Mutations in a minibinder against a bacterial pyridoxamine 5'-phosphate oxidase N-terminal domain-containing protein

Target sequence: MRLKKPLERLFERERVCRVATAGLRGMPHLVPVCQVVAEGKIYFASGNDGRKALNLAANPRIAVTIDLYSDDWTHVKGVMVQGRARLHASGPRFRKIRALLYRKYPQYPREAALDESDSVVVEVTPTRVFTWGLGEPP

Starting binder sequence: GRSSSDVDFEKMTLGELKLEILAFYIKFIKSDEEARRNQSSQDASLSAMFKDAKRNKKSKAELRAAALALFANNEKLYEAFRRRFMRRAS

A model of the two together, with the target as the first chain:
């Protein structure tokens, strides 16, 4: 499935989301990433030698969350997306998403350049979406 | 005969090769119960090999040789890797 437009805008506007992955043994790995959205899918970059890449190669299931905390608890909101990941080490999708990441985060080309020798682009295709506080009751 | 699904080492980038080695390793671990029992130490060794290859800017041929050496402790894994990745390495 694809994210609905309001959720695409939320993931594009927010600077960081949290991603959860797990390998064959099931130990959760939960870390922040810098995300972009394209075509209703969530994308982020990762090293191809890290725990996320190992986990997703073994188990493509991924959860992604954004929370918008407020001290006024009637205004807390957020989203969790469950989906499946695909890893791109090269090619048109890698280059397109790298360009989007570089536009959203000018820090990438200066401090953590993404190249085909040591980076992957993770493509998250949503399968279930859970929200709180984003759809007001009538 | 040859098929388009065979690994084409000469056309791959180094990053593509790393991802293919990772996918191969995981597929093997999923299919071999004995290999799964040792997965924790193998995962760490594979990650360390990739980090070393990055640090030392190893070529594709050097990366394949390093992976072959890493997999030498499991004869099935070694032979499967050799058949898939080690044709005419030089």
């Amino acid at each position: 499935m694809r994210l609905k437009k309001p959720l695409e805008r939320l993931f594009e506007r927010e600077r960081v989301c949290r991603v959860a992955t797990a390998g064959l043994r099931g130990m959760p790995h939960l870390v922040p990433v810098c995300q972009v959205v394209a075509e209703g899918k969530i994308y982020f970059a990762s090293g191809n030698d890290g725990r996320k890449a190992l986990n997703l190669a073994a188990n493509p299931r991924i959860a992604v969350t954004i929370d918008l905390y407020s001290d006024d608890w009637t205004h807390v909101k957020g989203v969790m997306v469950q989906g499946r990941a695909r890893l791109h080490a090269s090619g048109p999708r890698f280059r397109k998403i790298r360009a989007l990441l570089y536009r959203k985060y000018p820090q990438y080309p200066r401090e953590a350049a993404l190249d085909e020798s040591d980076s992957v682009v993770v493509e998250v295709t949503p399968t279930r979406v859970f929200t709180w506080g984003l759809g007001e009751p009538p | 005969g040859r098929s388009s699904s065979d690994v084409d080492f000469e056309k791959m980038t180094l990053g593509e090769l790393k991802l293919e080695i990772l996918a191969f390793y995981i597929k093997f671990i999923k299919s071999d119960e004995e290999a799964r029992r040792n997965q924790s130490s193998q995962d760490a060794s594979l990650s360390a090999m990739f980090k070393d290859a990055k640090r030392n800017k190893k070529s594709k041929a050097e990366l394949r040789a390093a992976a072959l050496a890493l997999f030498a402790n499991n004869e099935k894994l070694y032979e499967a890797f050799r058949r898939r990745f080690m044709r005419r390495a030089s």

All structures and effects on binding described here were predicted by computation rather than measured.

Mutant 1. The starting binder, the first parent, had no reliable pose from which to read contacts. Its helix 1 residue Tyr25 was changed to Phe. The binder bearing this mutation underperformed the parent in the prediction. It too lacked a reliable pose, leaving the cost of removing the hydroxyl unexplained.

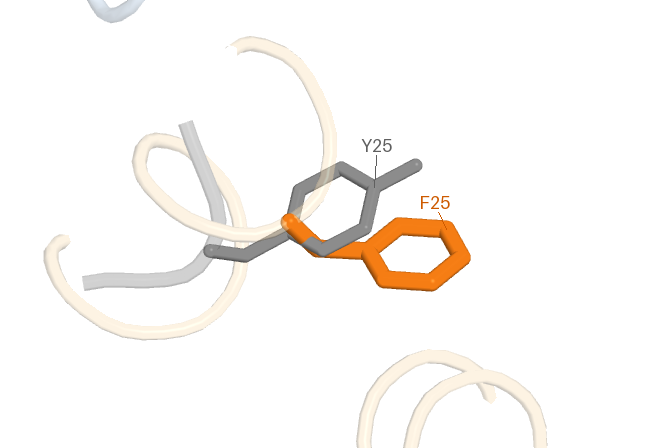
Tyr25 to Phe, with the old side chain gray and the new orange; target residues, blue in close-ups, are too distant to appear. Only one of the repeated predictions is pictured each time, with dashes for its possible hydrogen bonds; some don't hold up in repeat predictions, and the text doesn't count them.

Mutant 2. Leu19 to Met and Ile29 to Ser were made together in helix 1. Judged against the parent, the pair conferred diminished predicted binding. The pose remained uncertain, so contacts offered no explanation.

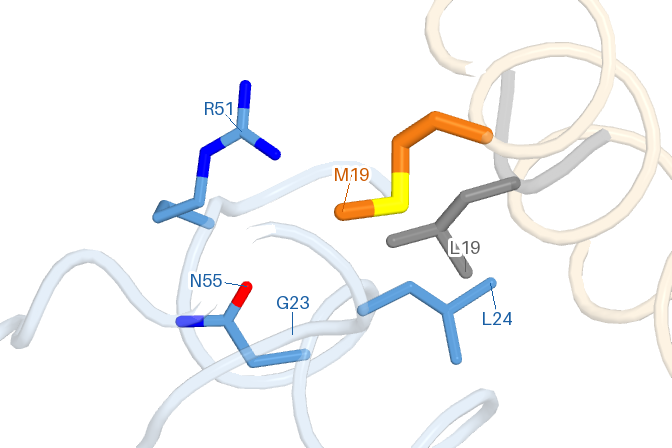
Leu19 to Met, with the old binder laid onto the new pose, near target Gly23, Leu24, Arg51 and Asn55.

Mutant 3. Ile26 to Val in helix 1 accompanied Lys54 to Arg in helix 2. The computed call: better, making this the new parent. A defined pose emerged, with Val26 against target Ala57 and Ala58, while Arg54 formed a salt bridge with target Asp49 and touched Asp118. Either a smaller side chain facing the alanines or arginine's broad charged group facing the acids could have helped.

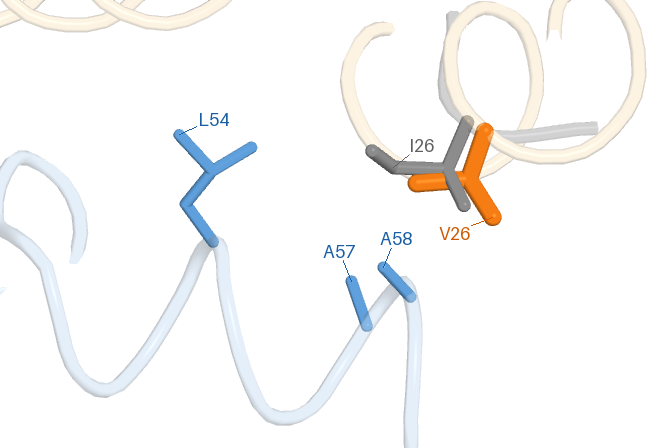
Ile26 to Val, with target Leu54, Ala57 and Ala58.

Mutant 4. Tyr25 to Ile replaced a ring that lay against target Leu54. Relative to the parent, predicted binding deteriorated. The pose became uncertain, perhaps because the shorter, branched isoleucine could not reach that leucine.

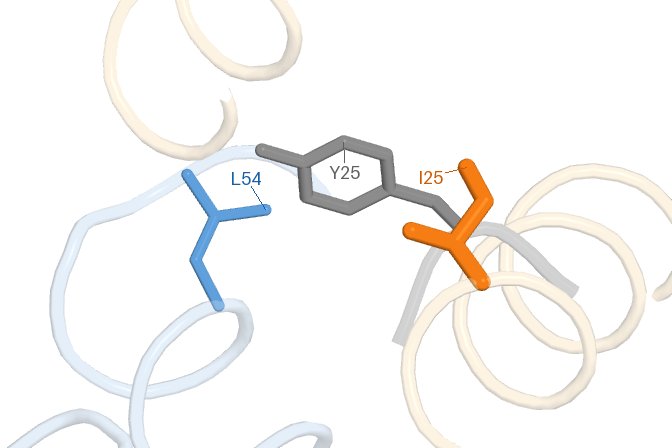
Tyr25 to Ile, with target Leu54.

Mutant 5. Glu16 to Gln altered a helix 1 residue that touched and hydrogen-bonded to target Ser90, in a loop. This binder was predicted to underperform the parent by a wide margin. No dependable pose remained. Since the two side chains have similar shapes, the charge probably mattered, a carboxylate being the stronger hydrogen-bond acceptor.

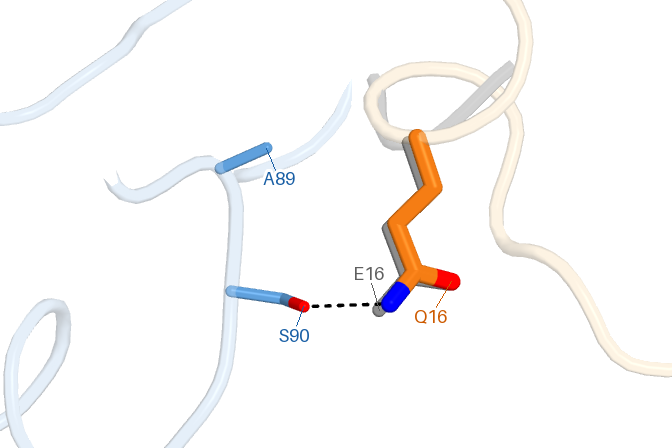
Glu16 to Gln, with target Ala89 and Ser90.

Mutant 6. Leu19 to Ile was paired with Ser40 to Glu. Leu19 had nestled against target Leu87, Ala89 and Val120, while Ser40, in helix 2, hydrogen-bonded to target Arg25. Judged against the parent, the pair greatly diminished modelled binding. The binder could not be placed reliably. Isoleucine's branching may have fitted the hydrophobic patch poorly, or glutamate may have been too long.

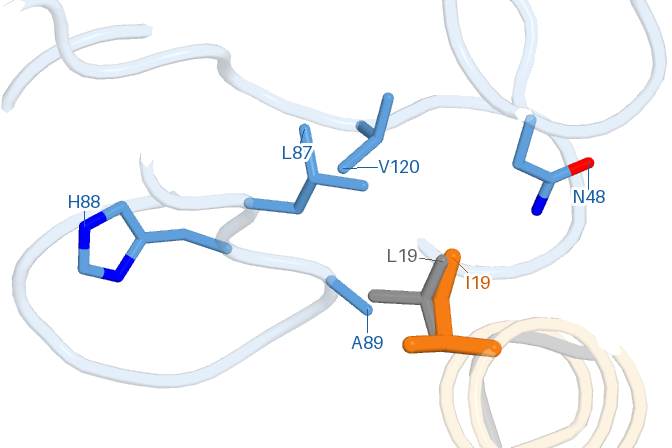
Leu19 to Ile, with target Asn48, Leu87, His88, Ala89 and Val120.

Mutant 7. Leu19 to Trp and Leu22 to Trp enlarged two helix 1 residues, the first on that same patch and the second on target Ala53, Leu54 and Ala57. The computed call: far worse. The pose was unresolved, plausibly because one or both indole rings overfilled spaces suited to leucine.

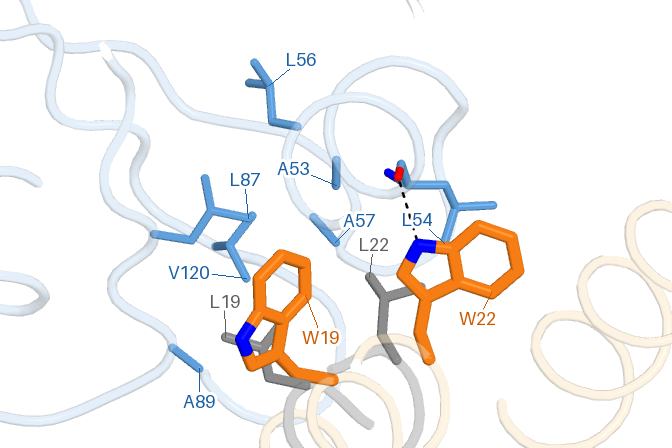
Leu19 to Trp and Leu22 to Trp, with target residues including Ala53, Leu54, Ala57, Leu87 and Val120.

Mutant 8. Phe50 to Tyr added a hydroxyl to a helix 2 ring resting on target Asp49. Relative to the parent, expected binding deteriorated sharply. No clear pose was found; the hydroxyl may have lacked room or been costly to bury.

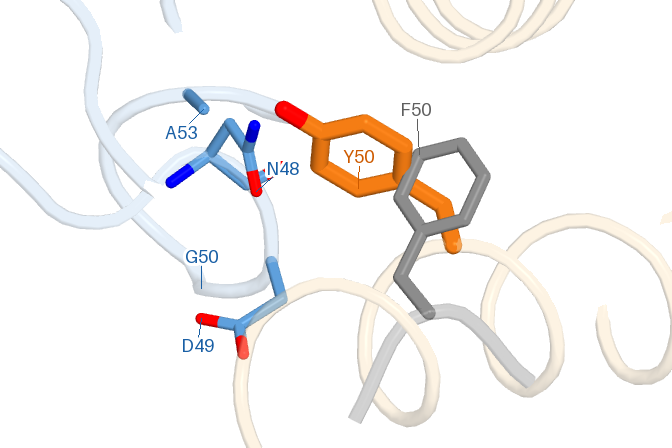
Phe50 to Tyr, laid onto the parent's pose, with target Asn48, Asp49, Gly50 and Ala53.

Mutant 9. Ser40 to Asp changed the hydrogen-bond partner of target Arg25, and Ala89 to Pro changed a binder loop residue with no lasting target contact. The binder bearing both outperformed the parent in the prediction and replaced it. Asp40 lay against target Arg25 and formed a salt bridge with it, while Pro89 made no consistent contact. Charge pairing was the likelier explanation, although neither mutation was tested alone.

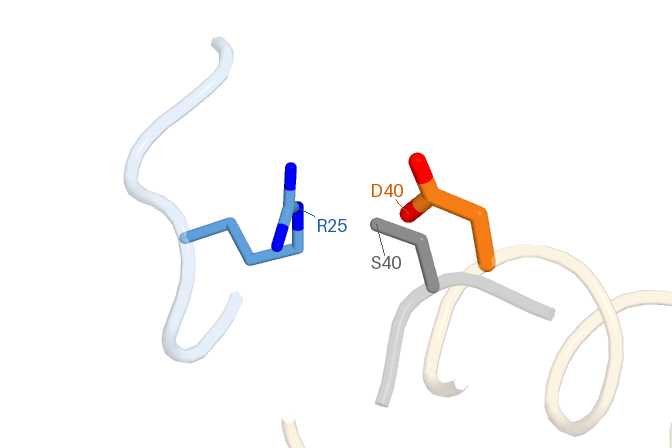
Ser40 to Asp, with target Arg25.

Mutant 10. Val26 to Ile and Asp40 to Ser restored two starting residues, replacing the valine on target Ala57 and Ala58 and the aspartate paired with target Arg25. Judged against the parent, they conferred much weaker predicted binding. The pose became uncertain. Ser40 had been compatible with a defined pose in mutant 3, hinting at crowding by isoleucine, though losing the salt bridge may also have counted.

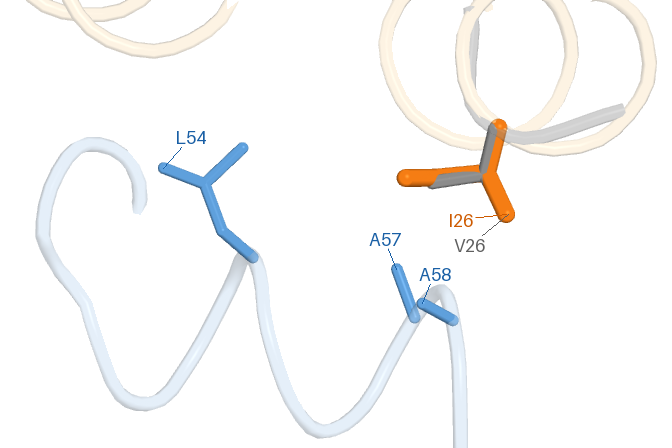
Val26 to Ile, with target Leu54, Ala57 and Ala58.

Mutant 11. Asp40 to Tyr and Asp43 to Asn removed two charges from helix 2. Asp40 had paired with target Arg25, while Asp43 paired with target Arg51 and touched Leu54. The computed call: far worse. There was no trustworthy pose, possibly because neither replacement could form a salt bridge with arginine.

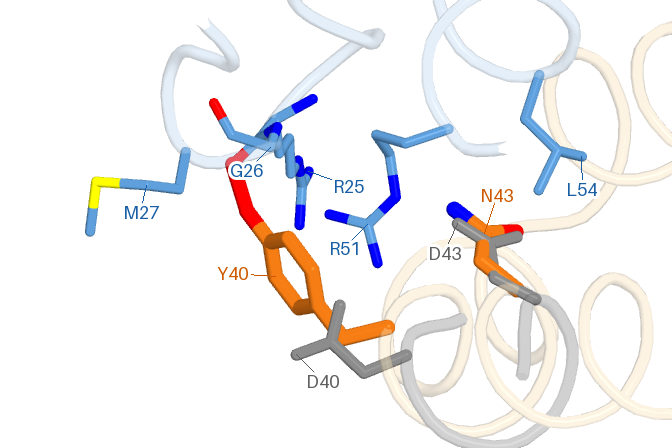
Asp40 to Tyr and Asp43 to Asn, with target Arg25, Gly26, Met27, Arg51 and Leu54.

Mutant 12. Lys18 to Gln replaced a helix 1 residue that touched target Asn48 and hydrogen-bonded to the backbone of target Ser117. Relative to the parent, modelled binding fell steeply. The binder's placement became unclear. Lysine's reach and positive charge probably suited this target loop, where Glu116 and Asp118 flank the serine.

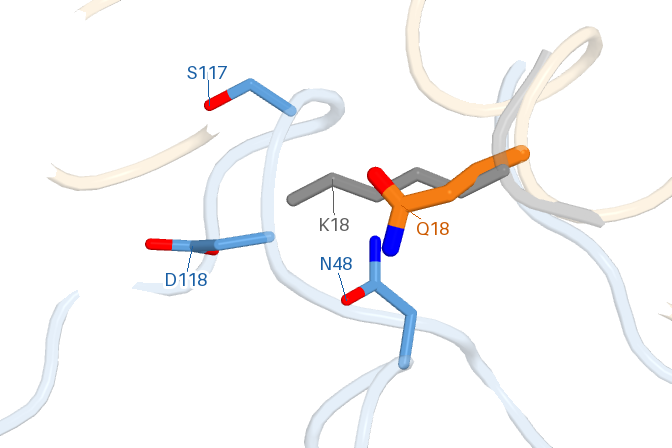
Lys18 to Gln, with target Asn48, Ser117 and Asp118.

Mutant 13. Lys51 to Glu reversed the charge of a helix 2 residue lying against target Asp49. The resulting binder greatly underperformed the parent in the prediction. It had no settled pose, consistent with repulsion between neighbouring carboxylates.

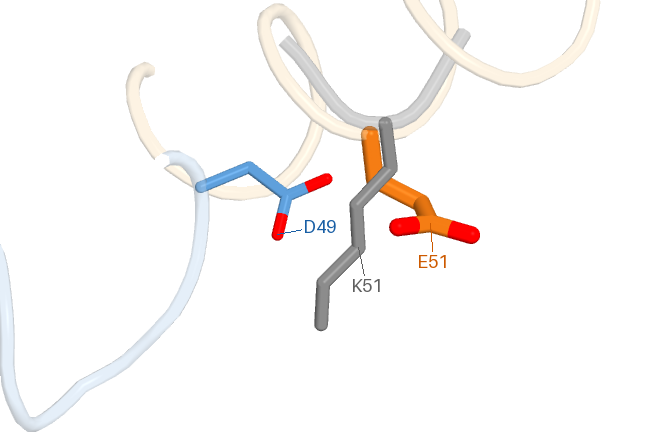
Lys51 to Glu, with target Asp49.

Mutant 14. Leu22 to Phe put a ring where leucine had met target Ala53, Leu54 and Ala57. Judged against the parent, it strongly diminished expected binding. The pose was again unresolved. As with tryptophan in mutant 7, an aromatic group may have been too bulky against this target helix.

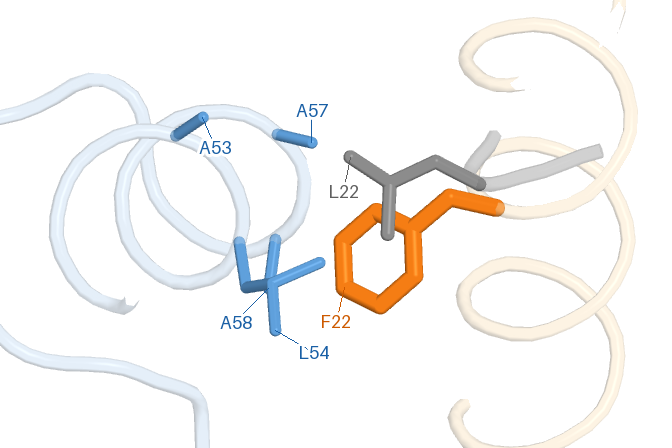
Leu22 to Phe, with target Ala53, Leu54, Ala57 and Ala58.

Mutant 15. Leu14 to Ala and Lys18 to His shortened two helix 1 residues that contacted target Ser117, the lysine also touching target Asn48. The computed call: far worse. No reliable pose survived. Mutant 12 suggested that losing the lysine could have sufficed, so the contribution of Leu14 stayed unknown.

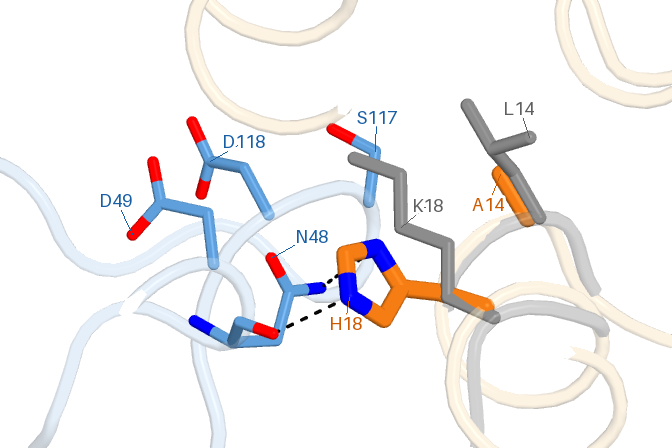
Lys18 to His and Leu14 to Ala, with target Asn48, Asp49, Ser117 and Asp118.

Mutant 16. Val26 to Ala trimmed the side chain touching target Ala57 and Ala58. Relative to the parent, predicted binding improved, and the mutation was carried forward. Ala26 kept both contacts, although binder Leu22 no longer touched target Ala57. A lone methyl group probably let the helices fit more comfortably, and alanine also favors helical structure more than valine does.

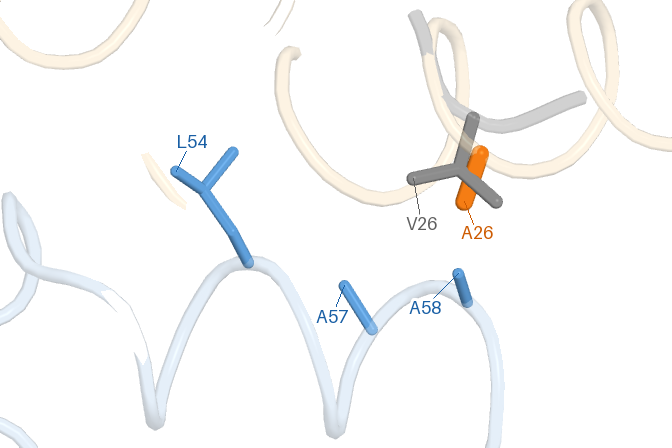
Val26 to Ala, with target Leu54, Ala57 and Ala58.

Mutant 17. Ser47 to Leu replaced a helix 2 residue hydrogen-bonded to the backbone of target Asp49. The binder bearing it was predicted to outperform the parent by far, and became the new parent. Leu47 spread across target Asp49, Gly50, Arg51 and Leu54. Elsewhere, binder Tyr25 regained contact with target Leu54, and binder Arg36 gained a backbone hydrogen bond to target Arg25. Covering this surface was apparently worth more than the serine's hydrogen bond.

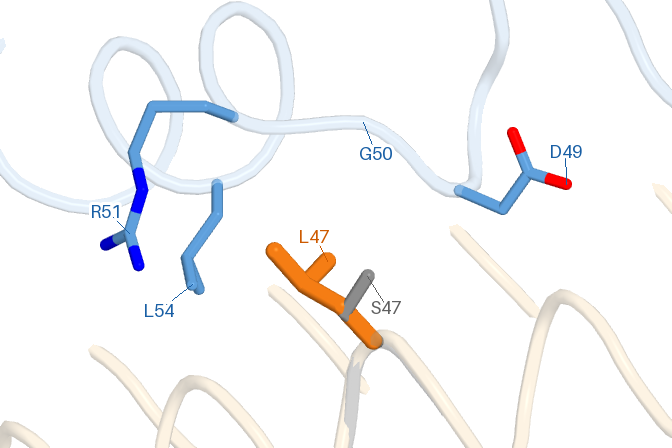
Ser47 to Leu, with target Asp49, Gly50, Arg51 and Leu54.

Mutant 18. Asp43 to Asn and Leu47 to His changed the salt-bridge partner of target Arg51 and the leucine covering the adjacent surface. Judged against the parent, the pair conferred greatly reduced predicted binding. The pose lost definition. The missing charge, a polar ring in place of leucine, or both could have been responsible.

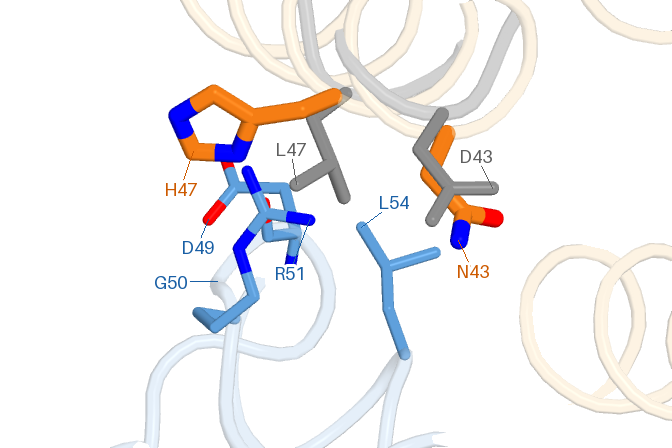
Leu47 to His and Asp43 to Asn, with target Asp49, Gly50, Arg51 and Leu54.

Mutant 19. Gln39 to Leu altered a helix 2 residue that leaned on target Arg25. The computed call: far worse. No dependable pose was obtained. A polar amide may have suited the arginine's surroundings better, though that contact alone hardly explained so large a loss.

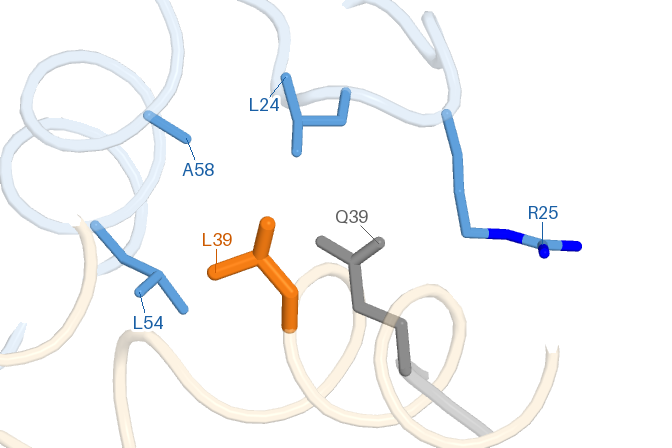
Gln39 to Leu, laid onto the parent's pose, with target Leu24, Arg25, Leu54 and Ala58.

The best design overall was mutant 17, which had a well-defined modelled interface and far better predicted binding than the start. Its net mutations were Ile26 to Ala, Ser40 to Asp, Ser47 to Leu, Lys54 to Arg and Ala89 to Pro.

Final binder sequence: GRSSSDVDFEKMTLGELKLEILAFYAKFIKSDEEARRNQDSQDASLLAMFKDARRNKKSKAELRAAALALFANNEKLYEAFRRRFMRRPS

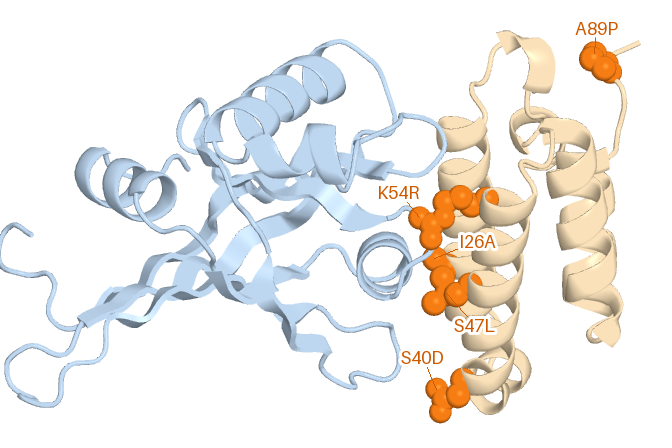
The final complex, with the target pale blue, the binder pale orange and side chains differing from the start as orange spheres.

On binder helix 1, the predictions favored nonpolar side chains sized to their sites: leucine at 19 for target Leu87, Ala89 and Val120, leucine at 22 for target Ala53, and a small alanine at 26 for target Ala57 and Ala58. Binder Tyr25 covered target Leu54, while binder Glu16 and Lys18 supplied charged hydrogen-bond partners for target Ser90 and Ser117.

On helix 2, they favored a hydrophobic leucine at 47 set between complementary charges. On one side, binder Asp40 and Asp43 met target Arg25 and Arg51, with the binder's polar Gln39 alongside. On the other, binder Lys51 and Arg54 joined Phe50 around target Asp49.

The predictions argued against extra bulk at binder positions 22 and 26, isoleucine at 25, leucine at 39, tyrosine at 50, and removing or reversing the charges at 16, 18 and 51. Less certainly, because the evidence came from paired mutations, they also disfavored replacing Leu19, neutralizing Asp40 or Asp43, and placing histidine at 47.